Student: The target is a bacterial 4-vinyl reductase 4VR domain-containing protein.

Target sequence: MKDPTVAATTDIASGKRIDISNALSIIRPKLGDQAGVALYRLLRLVALEDIIGRGAGATAYVAGKKLGQNLGITKLEQFLELCSAISLGIVEVPVLTSSRIYVDVYECVTCSGMAPVGRTLCQFEAGIVAGVVQAIVGKPTKAKEMTCIGGLGHDSCGVEVLM

Starting minibinder: QKISVEELLEEVLKFFKEEFDFDEEDEEFSKDMYENDFGDEDNVSEEDIDSLVPYFVALLLDSDDYEYDIEEAKKKIYDKLKELLNEQ

Folding the sequences together gives this model.
Amino acid sequence: MKDPTVAATTDIASGKRIDISNALSIIRPKLGDQAGVALYRLLRLVALEDIIGRGAGATAYVAGKKLGQNLGITKLEQFLELCSAISLGIVEVPVLTSSRIYVDVYECVTCSGMAPVGRTLCQFEAGIVAGVVQAIVGKPTKAKEMTCIGGLGHDSCGVEVLM
Amino acid sequence: QKISVEELLEEVLKFFKEEFDFDEEDEEFSKDMYENDFGDEDNVSEEDIDSLVPYFVALLLDSDDYEYDIEEAKKKIYDKLKELLNEQ
Repeated sequence: MKDPTVAATTDIASGKRIDISNALSIIRPKLGDQAGVALYRLLRLVALEDIIGRGAGATAYVAGKKLGQNLGITKLEQFLELCSAISLGIVEVPVLTSSRIYVDVYECVTCSGMAPVGRTLCQFEAGIVAGVVQAIVGKPTKAKEMTCIGGLGHDSCGVEVLM
Repeated sequence: QKISVEELLEEVLKFFKEEFDFDEEDEEFSKDMYENDFGDEDNVSEEDIDSLVPYFVALLLDSDDYEYDIEEAKKKIYDKLKELLNEQ
């Protein structure tokens, strides 16, 4: 007998959106679940900027914020575990108070090793931090990039979250 | 005609405050991000509209109080930018 409730729950718009758990369902028997940092950077820093221009950074920030809000993270420790699992960088949280969070990212996936370009480049990561913190504390956040390895020649990609 | 990068931001933020209830915190954050992305430019023109529209749409979408039709907002931003870039 077919499930009679399936027809009532079918949503064409929902059927086209890729959810996070499905996107992370990876079968690569020979190559594993790793991809080169170069592939990511060519998409994030070169290809998207060629289409959108310098405005790509703001788009990346908003995309990261929406992603961060949707990760299902309820504690900052879960965020740190995720960053380690996907090799986003070596993440530390030197400031953690009720009104201020500061996050340092070393060996940042986006920009570590680049010659400085004169502006910050880690808008996607800053957005993710803002979105995760917003989901945890339940109120609006902003995240400002204070330092950037490949953007400005700093030792880390530092992000300040104000709540 | 061209408009200074700084003057464009001032006019767009004024528009955002009037049309979309953009608050002081959103304004301050937007100024910082805009300076990072466009601070080394002296002027912008109609040639830049394809990068300016998605930029200002992204700033508006970061406002958590935004609950209106995104396509309508995009059109309003496009129309405002065309106005500002063509009046010069």

Tutor: All structures and effects on binding here are computed estimates, not measurements.

Student: Would isoleucine in place of the binder's Phe29 disrupt binding?

Tutor: Yes, predicted binding suffers. Phe29, in helix 2, rests against the target's Tyr61, Lys142 and Ala143. With isoleucine there is no reliable placement of the binder, so the aromatic ring may matter.

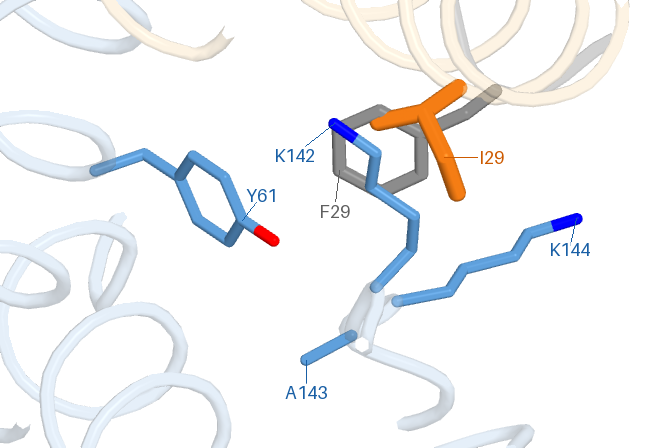
Isoleucine in place of Phe29 near the target's Tyr61, Lys142 and Ala143, with the old side chain gray, the new one orange and target residues blue. In every panel, a dashed line is a polar contact in that particular model; the text goes by what most predictions agree on, which may be fewer bonds.

Student: Before I order aspartate in place of Pro54, does it hurt binding?

Tutor: No, it is predicted to help, and this design becomes the baseline. The proline in helix 3 lies against the target's Ile52, while aspartate only grazes its Thr59. Those contacts don't explain the gain.

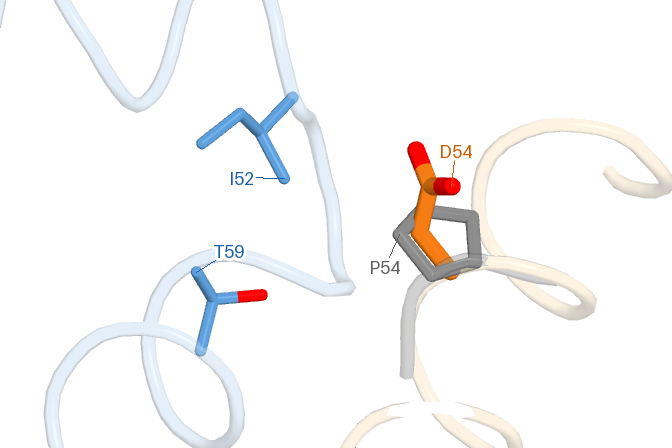
Aspartate in place of Pro54, with the target's Ile52 and Thr59.

Student: Is serine in place of Met33 harmful or helpful to the complex?

Tutor: Very harmful, by prediction. Met33 reaches from helix 2 to the target's Ala58 and Tyr61. Small, polar serine probably leaves that hydrophobic patch uncovered, and the binding arrangement becomes uncertain.

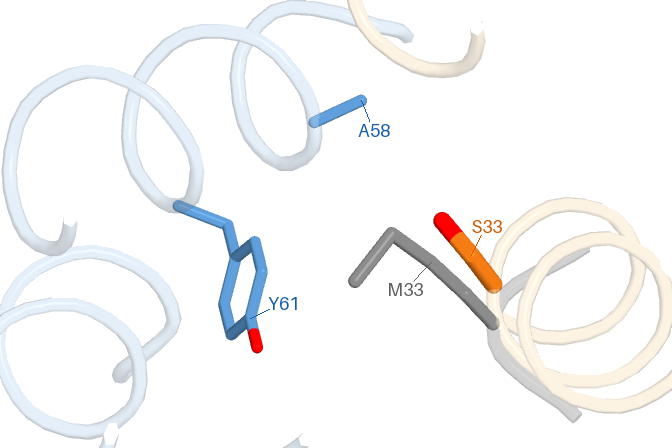
Serine in place of Met33, with the target's Ala58 and Tyr61.

Student: Would phenylalanine in place of Tyr55 tighten or loosen the grip?

Tutor: Tighten it, as modelled, so it joins the baseline. Without the hydroxyl, this helix 3 ring keeps the target's Ala58 but leaves Gly55. The binder's Asp37 and Ser51 gain hydrogen bonds to the target's backbone, while its Asp62 loses one. A nonpolar ring may simply seat better here.

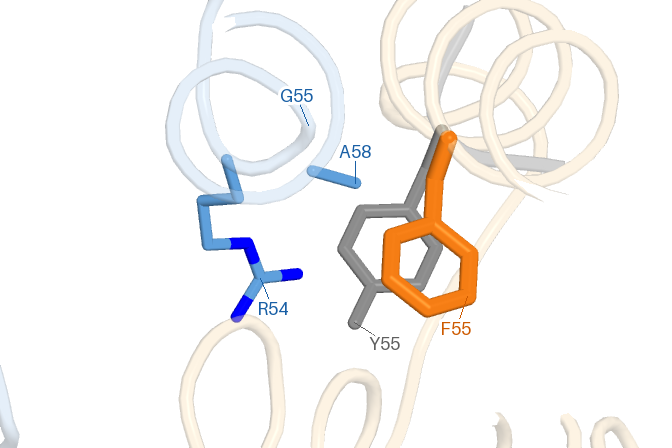
Phenylalanine in place of Tyr55, with the target's Arg54, Gly55 and Ala58.

Student: How does predicted affinity change with valine in place of Phe29 and alanine in place of Glu41?

Tutor: It falls. Valine still touches the target's Lys142 but misses Tyr61, and alanine removes a salt bridge from the binder's loop to the target's Arg54. Either substitution could be responsible.

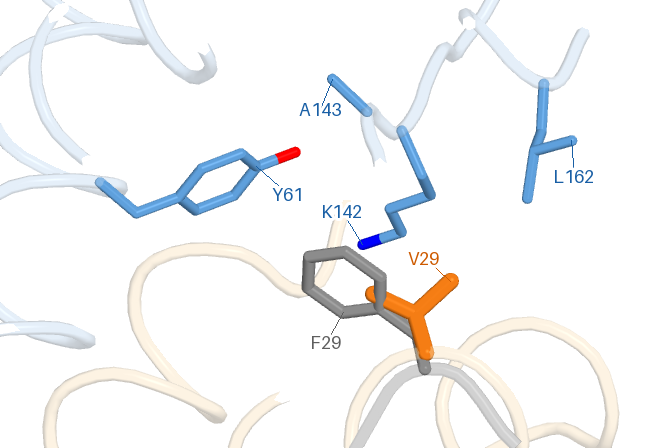
Valine in place of Phe29, with the target's Tyr61, Lys142, Ala143 and Leu162.

Student: Would leucine in place of Phe38 disrupt binding?

Tutor: Yes, computed binding weakens. Both helix 2 side chains touch the target's Arg54, but the binder's Asp37 loses its packing there and Ser51 its hydrogen bond. A flat ring probably suits arginine's flat, charged end better.

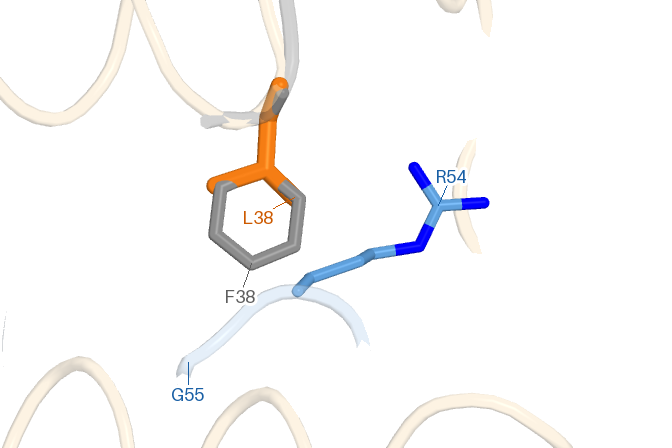
Leucine in place of Phe38, with the target's Arg54 and Gly55.

Student: Before I order lysine in place of Asp26 with tyrosine in place of Phe38, do they hurt?

Tutor: Yes, binding is expected to suffer. Tyrosine stays against the target's Arg54, but reversing the charge at 26, in helix 2, breaks the salt bridge to its Lys142. That is a plausible cause, though the substitutions can't be separated.

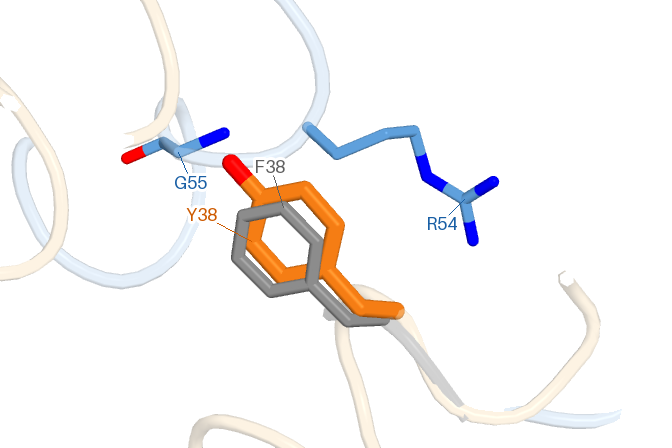
Tyrosine in place of Phe38, with the target's Arg54 and Gly55.

Student: Is tryptophan in place of Phe29 harmful or helpful?

Tutor: Neither; it is predicted to be roughly neutral. The larger ring still covers the target's Tyr61 and Lys142 and adds a hydrogen bond to its Ala143 backbone, without evident benefit. The baseline keeps phenylalanine.

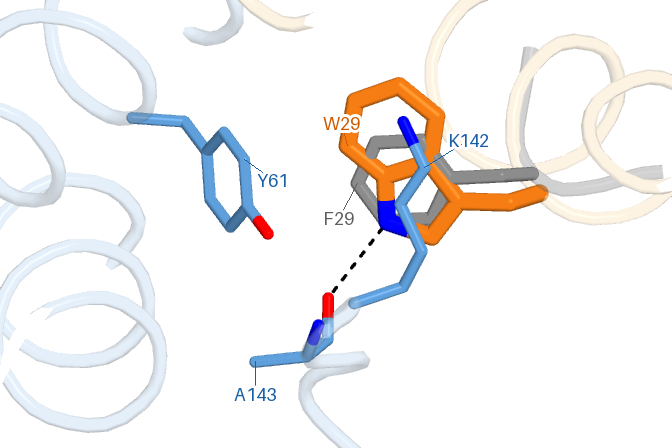
Tryptophan in place of Phe29, with the target's Tyr61, Lys142 and Ala143.

Student: Would threonine in place of Asp54, with methionine in place of the binder's Ala58, tighten or loosen the grip?

Tutor: Tighten it, in the prediction, and both enter the baseline. Threonine settles against the target's Gly55, where aspartate only brushed Ile52 and Thr59. Alanine met just the target's Ala58; methionine also reaches Thr59 and Val62. Broader packing by helix 3 may outweigh the backbone hydrogen bonds lost nearby, but neither substitution can take sole credit.

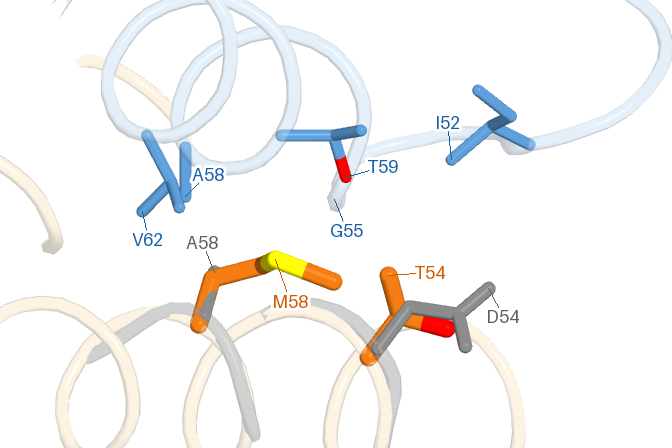
Threonine in place of Asp54 and methionine in place of Ala58, with the target's Gly55, Ala58, Thr59 and Val62.

Student: Describe the change in predicted affinity from tryptophan in place of Phe38.

Tutor: It holds steady. Tryptophan lies against the target's Arg54 as phenylalanine does, consistent with a preference for a ring. The binder's Ser51 and Asp62 gain hydrogen bonds to the target's backbone, but the baseline stays.

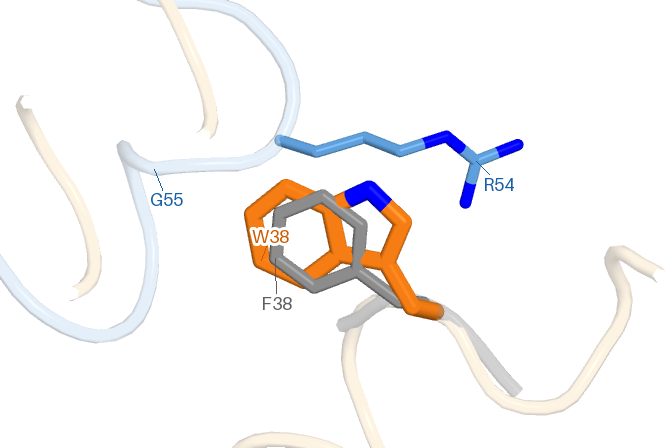
Tryptophan in place of Phe38, with the target's Arg54 and Gly55.

Student: On the current baseline, would isoleucine in place of Phe29 disrupt binding?

Tutor: Yes, modelled binding weakens. Isoleucine touches the target's Lys142 and Leu162 but loses Tyr61, as valine does. Reaching that tyrosine seems to be what the aromatic side chains offer.

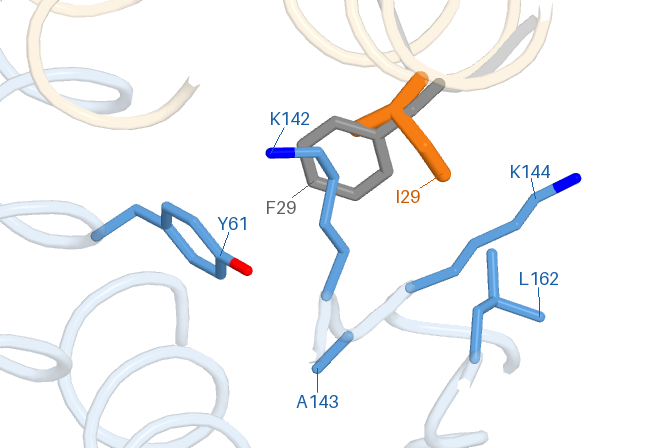
Isoleucine in place of Phe29, with the target's Tyr61, Lys142 and Leu162.

Student: Before I order proline in place of Lys2 with tryptophan in place of Phe38, do they hurt?

Tutor: No, they are essentially neutral in the prediction, and neither is kept. Position 2, in a loop, has no lasting target contact either way, and tryptophan again preserves the packing on the target's Arg54.

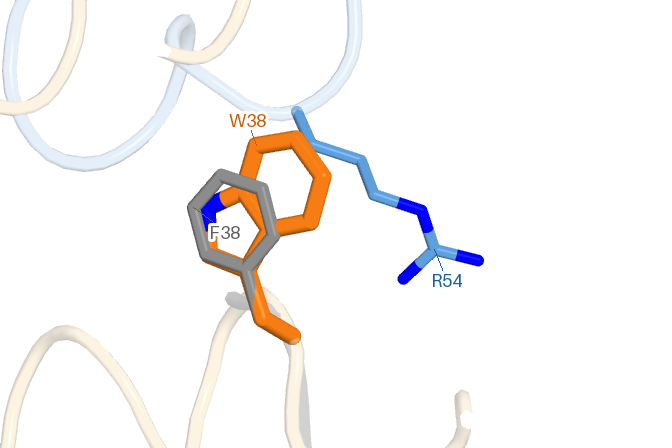
Tryptophan in place of Phe38, with the target's Arg54.

Student: Is aspartate in place of Glu28, with proline in place of Ile70, harmful or helpful?

Tutor: Neither, as computed, so the baseline stands. These positions, in helices 2 and 4, don't engage the target before or after. Proline can strain a helix, so this is no assurance about folding.

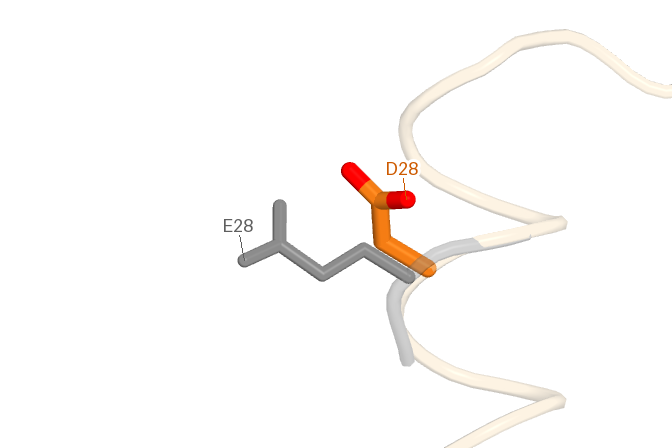
Aspartate in place of Glu28, with no target residue close enough to draw.

Student: Would glutamate in place of Asp37, with tyrosine in place of Asp62, tighten or loosen the grip?

Tutor: Loosen it greatly, by prediction. Glutamate keeps the backbone hydrogen bond to the target's Arg54 and adds contact with Gly57. Tyrosine, in helix 3, touches the target's Val62 but gives up aspartate's packing on Tyr61 and its salt bridges to Lys65 and Lys142. The lost charge is the likelier cause, though neither substitution appears alone.

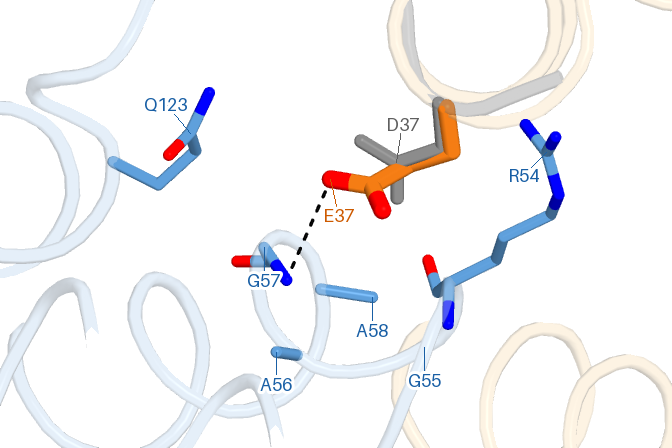
Glutamate in place of Asp37, with the target's Arg54, Gly57 and Ala58.

Student: Describe the change in predicted affinity from aspartate in place of Phe38.

Tutor: It falls sharply. Despite the opposite charges, aspartate makes no lasting contact with the target's Arg54. The binder's Tyr34 and Asp48 engage that arginine instead, while Asp40 loses its salt bridge to it and Asn36 lets go of the target's Thr120. The ring apparently helps position this whole region.

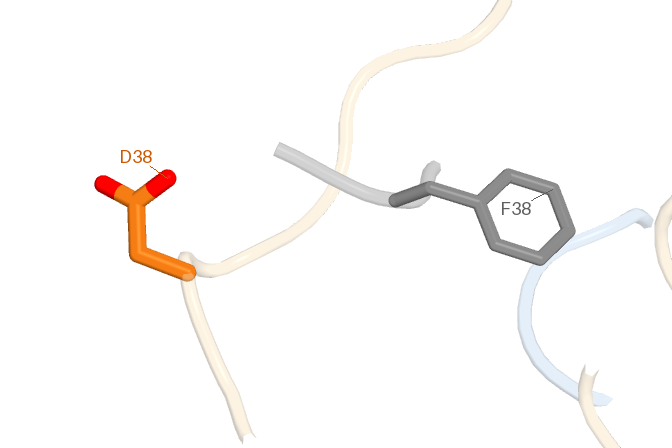
Aspartate in place of Phe38, with the old binder overlaid on the new pose and no target residue close enough to draw.

Student: Would valine in place of Glu41 disrupt binding?

Tutor: No, predicted binding looks undisturbed, and the baseline stays. Valine drops the salt bridge and merely skims the target's Arg54, while the binder's Asp37 gains packing there. This bridge seems dispensable, which casts suspicion on position 29 in the earlier valine and alanine design.

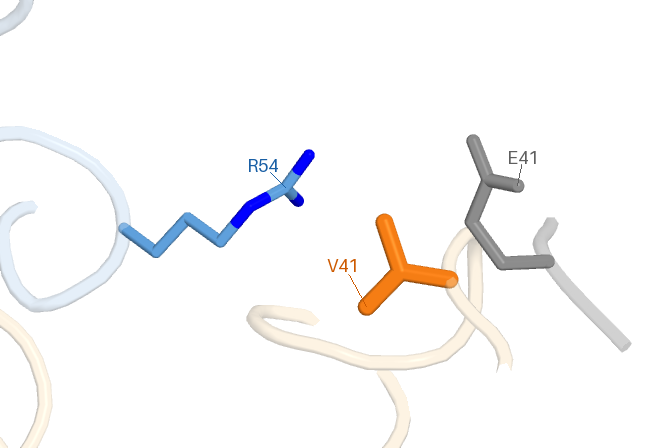
Valine in place of Glu41, with the target's Arg54.

Student: Before I order lysine in place of Glu83, does it hurt binding?

Tutor: No, it is expected to be neutral, and it isn't kept. Neither side chain at this helix 4 position holds on to the target, which probably explains why the charge reversal matters so little.

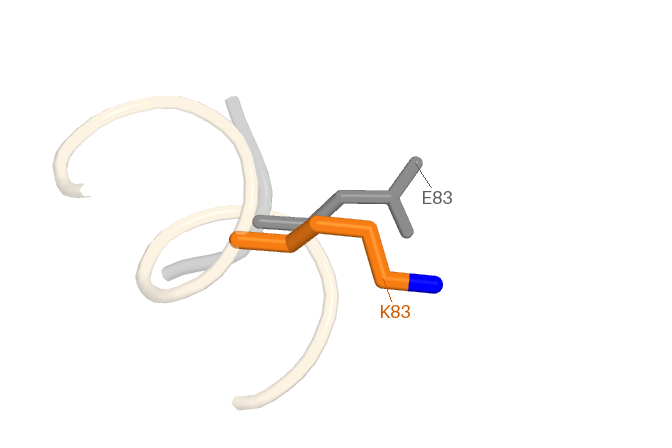
Lysine in place of Glu83, with no target residue close enough to draw.

Student: Which design is best overall?

Tutor: The baseline carrying Thr54, Phe55 and Met58. It is predicted to bind far better than the start, with a confidently modelled interface.

Final sequence: QKISVEELLEEVLKFFKEEFDFDEEDEEFSKDMYENDFGDEDNVSEEDIDSLVTFFVMLLLDSDDYEYDIEEAKKKIYDKLKELLNEQ

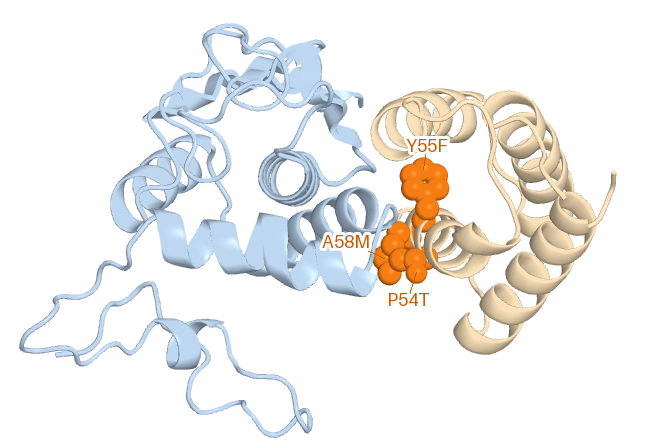
The final complex, with the target pale blue, the binder pale orange and side chains that differ from the start as orange spheres.

Student: What does this target want from a binder?

Tutor: The predictions favor a hydrophobic center: an aromatic ring at binder position 29 and methionine at 33 against the target's Tyr61, phenylalanine at 55 on its Ala58, and methionine at 58 extending to its Thr59 and Val62, paired with threonine at 54. Position 38 does best with phenylalanine or tryptophan against the target's Arg54.

Around that center, they favor keeping the binder's Asp26 and Asp62 opposite the target's lysines, though that evidence comes from paired substitutions. The binder's Asp32, Asn36 and Asp40 also meet the target's Lys144, Thr120 and Arg54 respectively, but their importance is untested.

They argue against isoleucine and probably valine at 29, serine at 33, and leucine or especially aspartate at 38. An opposite charge does not replace that ring, and an extra hydrogen bond need not improve predicted binding.